# A nanobody against a Bacillaceae transpeptidase domain, change by change

A leucine on a target loop lay at the heart of this site, touched by the starting nanobody's CDR1, CDR2 and framework alike. The target was a penicillin-binding transpeptidase domain-containing protein from Bacillaceae, possibly one domain of it. All structures here were modeled, and every binding outcome is a prediction drawn from them rather than a measurement.

Target sequence: QSLPYAVAGKSGTAETGKTFHNEELINKWFAGYFPADAPRYALVVVELDCPGSLTVTNDVFYDLVQKIYEFDNRDRN

Starting nanobody: EVQLVESGGGLVQTGGSLRLSCTASGSISSLNNMGWYRQVPGTQYELVAGIFIFGRTKYEDSVKGRFTISRDNAKNTLYLQMNSLKPEDTGMYYCAGHSLLTASNSWGQGTQVTVSS

Predicted starting complex, target first:
């Protein structure tokens, strides 16, 4: 089973100094390329000024990788 | 800025159910991540349920299996179905949303949920 593509990626979080209802707003990113051993795609997901509890940056990155894989393989031989 | 208005709170007995609604002034589809927060006075806001882009959901452990978050973009509404309510679920419940495109945040006025013993 080769789903999803293997990813070479890195994430980061930066505090913005802003608050929203006593929760800090953060900038969170995940950047990577895939397939890791023979790259065809580069992808960056960024959530800006988002309450930390409401961020899903890494999950969205991997969800998008899965969707791209499914689209690439929708017409199997 | 999308404005959010909650409704459906009230007084309910332990074991009862409530359904919270959150209606948006603009298109709710512009809010990619949405959730329900609750606050017991003197504490931080707690995300009890979130619904995210691509339909991903997350729940706080204490409500998992009892609460269900959903959204209906056609009705411009976010819901929280709360079953098997306990006194510790008492608090002010807020609807919140985040737009990935504009990096903006929306927060409702809150609706009180009180669960009696």
């Amino acid at each position: 089973q080769s789903l999803p593509y293997a990813v070479a990626g890195k994430s980061g979080t930066a505090e913005t100094g802003k608050t929203f209802h006593n929760e800090e707003l953060i900038n969170k990113w995940f950047a990577g390329y895939f397939p890791a051993d023979a790259p065809r795609y580069a992808l960056v997901v960024v959530e800006l000024d988002c309450p930390g509890s409401l961020t899903v940056t890494n999950d969205v990155f991997y969800d998008l990788v899965q969707k791209i894989y499914e689209f690439d393989n929708r017409d199997r031989n | 800025e999308v404005q959010l208005v909650e409704s459906g709170g009230g007084l309910v007995q332990t074991g009862g159910s409530l359904r919270l609604s959150c209606t948006a002034s603009g298109s709710i589809s512009s809010l990619n991540n949405m959730g329900w927060y609750r606050q017991v006075p003197g504490t931080q806001y707690e995300l009890v349920a979130g619904i995210f882009i691509f339909g991903r959901t997350k729940y706080e452990d204490s409500v998992k299996g009892r609460f269900t978050i959903s959204r209906d973009n056609a009705k411009n509404t976010l819901y929280l179905q709360m079953n098997s309510l306990k006194p510790e679920d008492t608090g002010m419940y807020y609807c919140a949303g985040h737009s990935l495109l504009t990096a903006s945040n929306s927060w409702g006025q809150g609706t009180q949920v009180t669960v009696s013993s």

Numbering runs sequentially along each chain, without an antibody scheme, making that leucine target L54. Each round was built on and compared with the reference, the best design so far.

## Round 1: L100F+A103E

In the binder's CDR3, L100 rested against target E47 and A103 against target L48. Predicted binding was essentially unchanged, and neither change was kept. Both new residues held the same partners, although E103 sat near the like charge of target D49. The extra bulk apparently offered no net benefit.

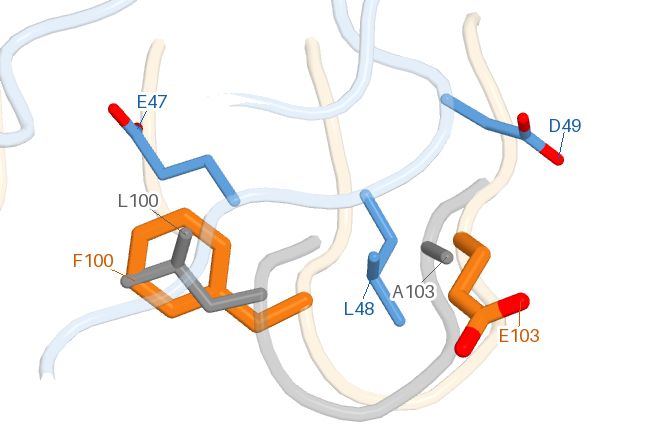
L100F+A103E beside target E47, L48 and D49, with old side chains gray, new ones orange and target residues blue. Only one of the repeated predictions is pictured each time, with dashes for its possible hydrogen bonds; the discussion ignores those that don't recur across predictions.

## Round 2: R56K+N105H

CDR2 residue R56 touched target D59 and formed a salt bridge with D63. N105, in CDR3, lay against target F20 and P51 and hydrogen-bonded to the D49 backbone. The pair was predicted to destabilize the complex and was dropped. K56 retained only D59, while H105 touched target F20 and L25. Losing either polar link could have contributed.

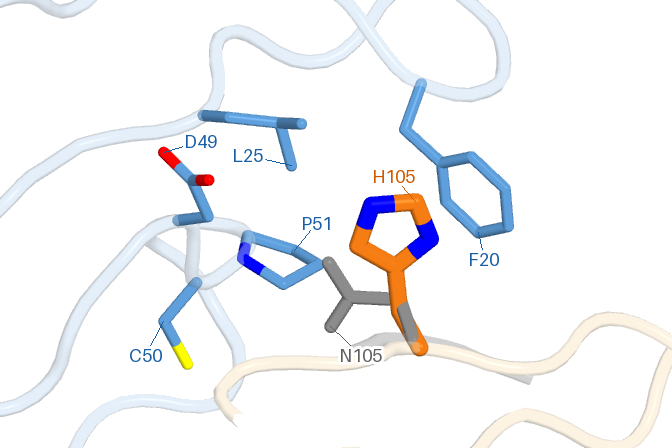
N105H among target F20, L25, D49 and P51.

## Round 3: N33Y

N33, in CDR1, touched target L54 and hydrogen-bonded to its backbone and to target E47. Predicted binding was reduced, so asparagine stayed. Y33 met target V56 instead, and the nanobody shifted, taking binder F54 off target D63 and L64. The large ring probably could not fit where the small amide had linked two partners.

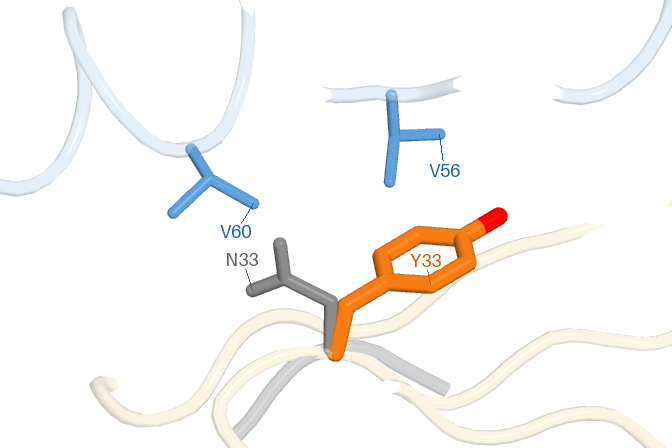
N33Y near target V56 and V60, with the old binder laid onto the new pose.

## Round 4: R56K+S106R

Binder R56 contacted target D59 and D63, whereas S106 in CDR3 only grazed target F20. The reference stood, with predicted binding about the same. K56 again lacked the salt bridge, and R106 remained marginal. The bridge thus seemed dispensable, making N105H the likelier cause of the loss in round 2.

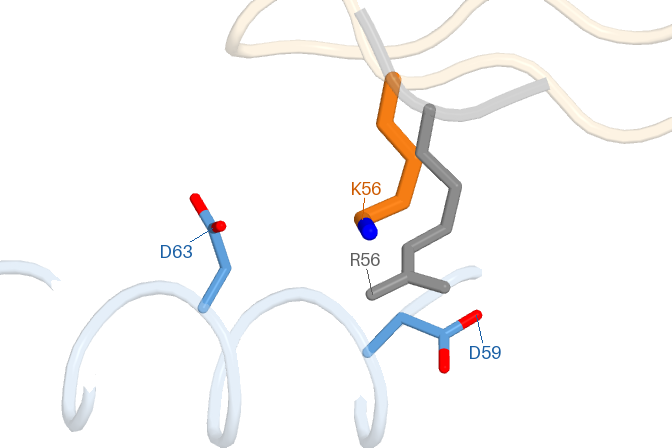
R56K beside target D59 and D63.

## Round 5: N33Y+L100K

Binder N33 linked target E47 and L54, and binder L100 also leaned on E47. These changes were predicted to destabilize the complex and were discarded. K100 found no lasting partner, while Y33 moved to target V56 in another shifted pose. The resemblance to round 3 suggested that N33Y was enough to explain the loss.

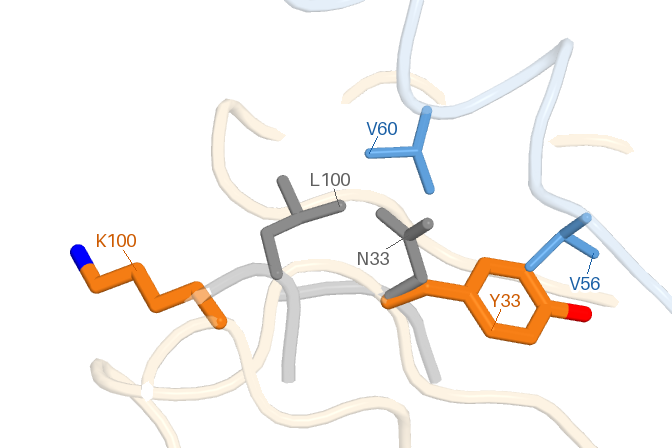
N33Y+L100K with target V56 and V60, the old binder superimposed on the new pose.

## Round 6: R56K+L101R

Binder R56 engaged target D59 and D63, while L101 in CDR3 had no consistent target contact. Predicted binding improved, and this design became the reference. K56 touched only D59, R101 had no steady partner, and binder K58 gained a hydrogen bond to the target T55 backbone. That bond had also appeared in round 1 without benefit, so the contacts explained little. Added positive charge may have suited this acidic site, but neither change was tested alone.

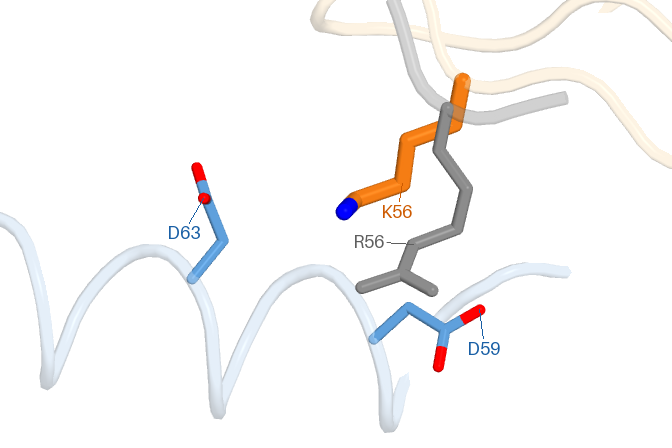
R56K with target D59 and D63.

## Round 7: F52D+I53Y

In CDR2, F52 covered target L54 and V56, and I53 brushed target V56 and V60. With predicted binding reduced, both changes were rejected. D52 kept V56 but lost L54 and lay near target D63, while Y53 made no stable contact. Trading a hydrophobic ring for an acid beside another acid was a plausible cause, though the tyrosine may have contributed.

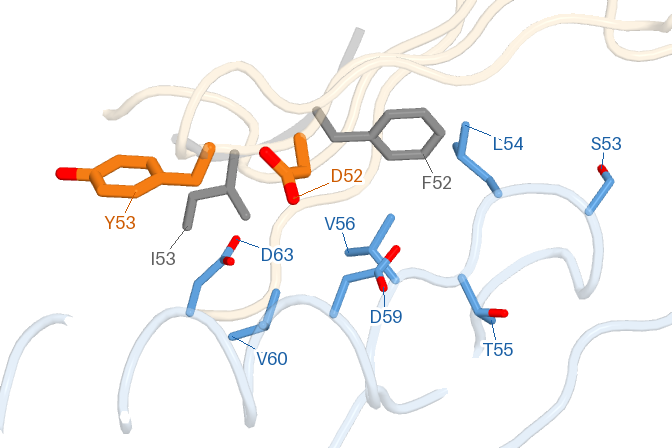
F52D+I53Y facing target L54, V56, V60 and D63.

## Round 8: G55D

G55, in CDR2, had no regular partner on the target. Aspartate left predicted binding essentially unchanged and was not adopted. D55 also stayed clear of the target, which probably explained the tolerance. Nearby, binder K56 gained a salt bridge to target D63, while binder F54 lost D63 and binder K58 lost its backbone bond.

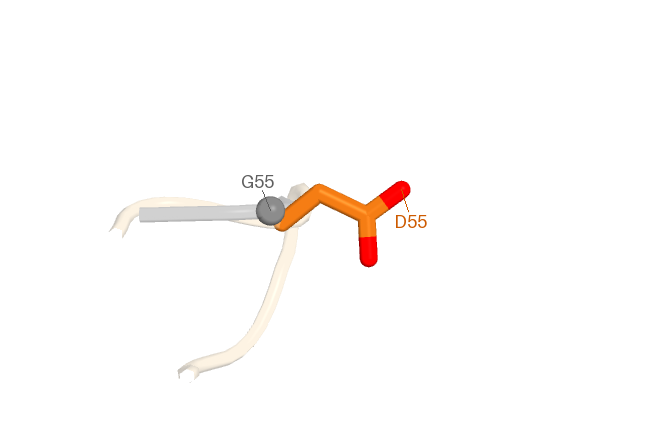
G55D, with no target residue close enough to draw.

## Round 9: N105T+S106G

Binder N105 bonded to the target D49 backbone and touched F20 and P51, while binder S106 skimmed F20. The complex was predicted to be destabilized, and the reference was retained. T105 preserved both packing contacts but not the hydrogen bond, and G106 stayed peripheral. As in round 2, the missing bond was a likely cause, although glycine may also have loosened the loop.

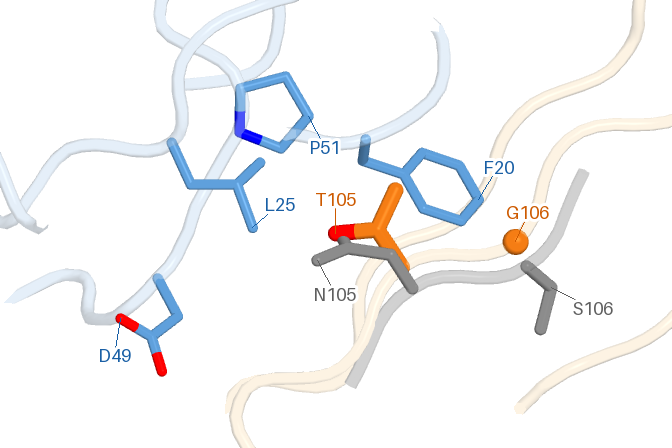
N105T+S106G near target F20, D49 and P51.

## Round 10: I53L

Binder I53 scarcely reached V56 and V60 on the target helix. Predicted binding held level, so the change was set aside. L53 settled against V60 and binder K56 bridged to target D63, but binder K58 lost its bond to target T55. These differences may have been minor or may have canceled.

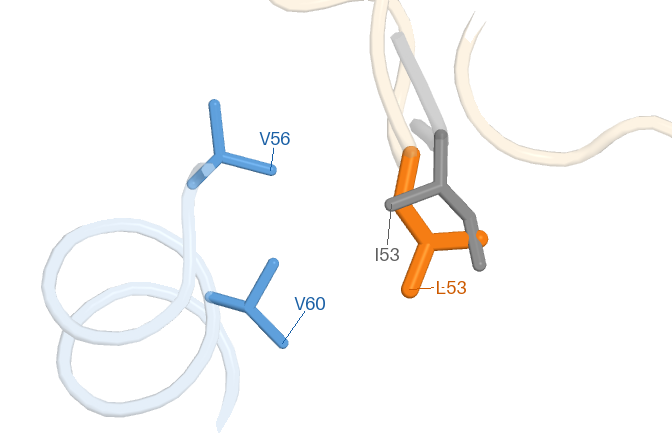
I53L beside target V56 and V60.

## Round 11: I53V+F54L

Binder I53 lay at the edge of target V56 and V60, and its neighbor F54 pressed on target D63 and L64. There was no appreciable change in predicted binding, and the reference remained. V53 was still marginal, while the new leucine touched target V60 and D63. This stretch of helix seemed to accept either hydrophobic side chain at binder position 54.

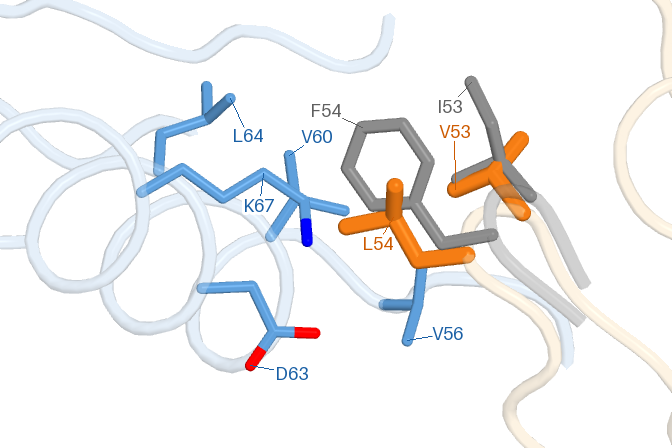
I53V+F54L along target V56, V60, D63, L64 and K67.

## Round 12: K56H+K58Y

In CDR2, K56 touched target D59, and K58 bonded to the target T55 backbone. Replacing both reduced predicted binding, so the lysines stayed. H56 contacted target V56 and D59 and hydrogen-bonded to D63, but Y58 had no steady partner. Removing two positive charges beside an acidic helix probably outweighed the new contacts.

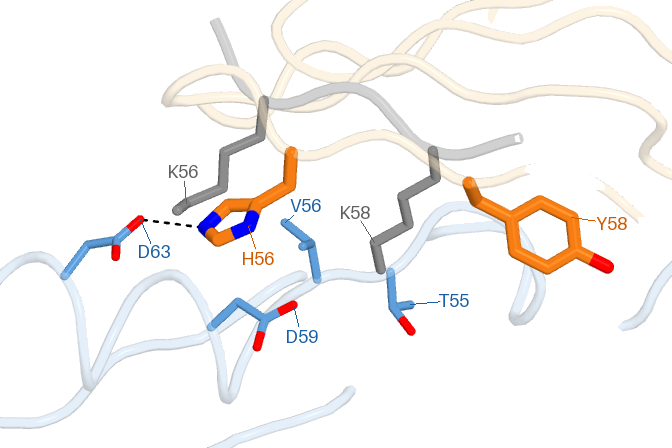
K56H+K58Y with target T55, V56, D59 and D63.

## Round 13: L100P

Binder L100 rested on target E47. Proline was predicted to stabilize the complex and entered the reference. P100 made no lasting target contact, though binder K56 gained a salt bridge to target D63. That bridge had brought no net gain in rounds 8 and 10, so the contacts left the result unexplained. Proline may have restrained CDR3 in a favorable shape.

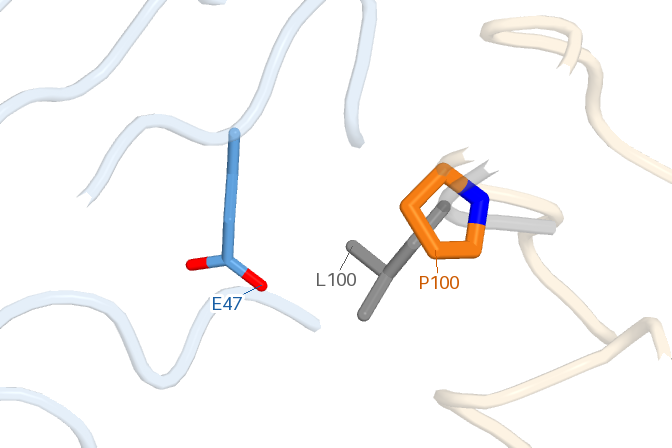
L100P beside target E47.

## Round 14: L31D+F52R

L31, in CDR1, had no persistent target contact, while binder F52 sat on target L54 and V56. Predicted binding was sharply reduced, and the pair was discarded. The nanobody could not be placed reliably, so no new contacts could be assigned. Together with round 7, this suggested that the hydrophobic patch disfavored either charge at binder position 52, although neither round isolated it.

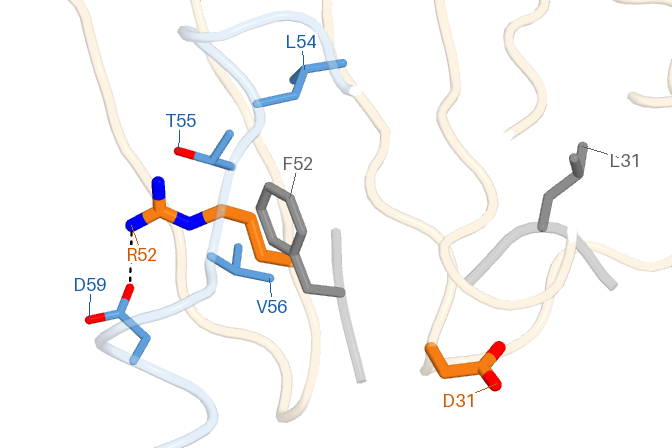
L31D+F52R with target L54, T55, V56 and D59.

## Round 15: I28L+I53L

CDR1 residue I28 lacked a steady target partner, and binder I53 only grazed target V60. Predicted binding improved, and both changes were carried forward. L53 packed against V60, L28 stayed out of regular contact, and binder K56 lost its contact with target D59. Because I53L alone had been neutral in round 10, the gain may have depended on I28L or on the proline now in CDR3.

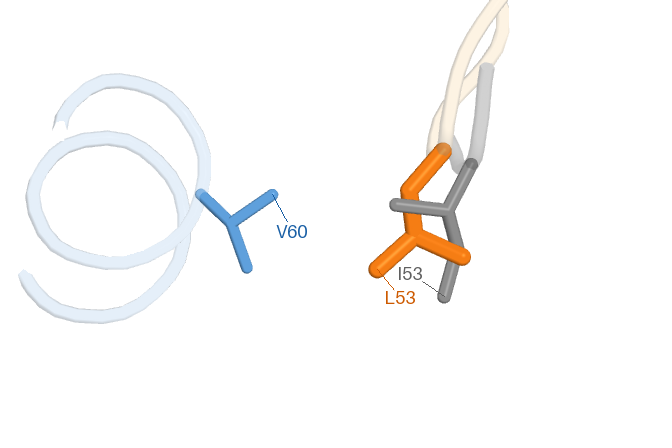
I53L next to target V60.

## Round 16: G55D+G97R

Neither G55 in CDR2 nor G97 in CDR3 consistently touched the target. The pair was predicted to destabilize the complex greatly and was rejected. Neither new side chain engaged the target, and binder Y37 and H98 actually gained contacts, so the interface did not explain the loss. G55D had been tolerated earlier, which pointed to G97R, whose bulk may have strained the base of CDR3.

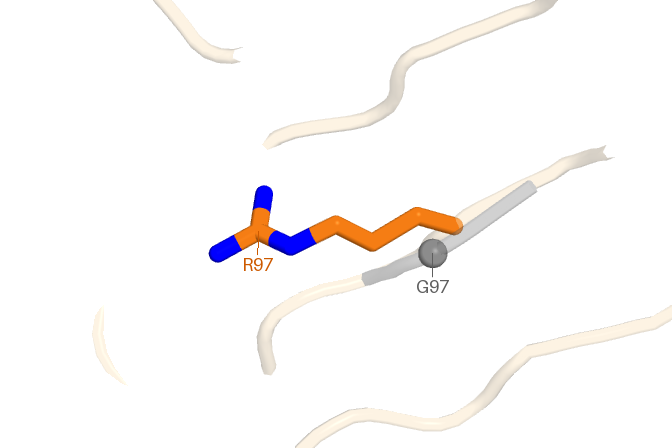
G97R, with no target residue near enough to show.

## The resulting design

The best design came from round 15 and carried I28L+I53L+R56K+L100P+L101R. Its predicted binding was greatly improved over the start, with moderate confidence in the modeled interface.

Final sequence: EVQLVESGGGLVQTGGSLRLSCTASGSLSSLNNMGWYRQVPGTQYELVAGIFLFGKTKYEDSVKGRFTISRDNAKNTLYLQMNSLKPEDTGMYYCAGHSPRTASNSWGQGTQVTVSS

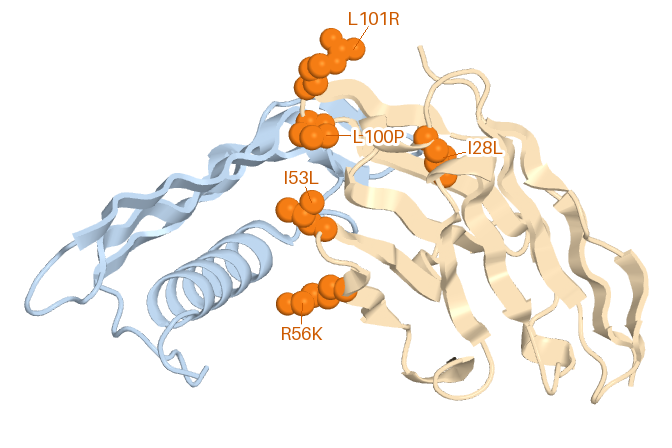
The final complex, with the target pale blue, the binder pale orange and side chains that differ from the start as orange spheres.

## What this target wants from a binder

Around target L54, the predictions favored a small hydrogen-bonding amide at binder position 33 and a hydrophobic ring at 52. At 105 they favored asparagine, which reached the target D49 backbone while touching F20 and P51. Binder Y37, Y45, L47, H98 and W107 also carried the interface but were never varied.

Along the target helix, the favored binder had hydrophobic residues at 53 and 54 and positive ones at 56 and 58, facing target D63 and D59. Proline at 100 improved predicted binding without steady contact, while binder R101 and L28 appeared in improved designs only alongside other changes.

The predictions argued against tyrosine at binder position 33. Less directly, through paired changes, they also disfavored a charge at 52, losing the hydrogen bond at 105, removing both positive charges at 56 and 58, and a bulky arginine in place of G97.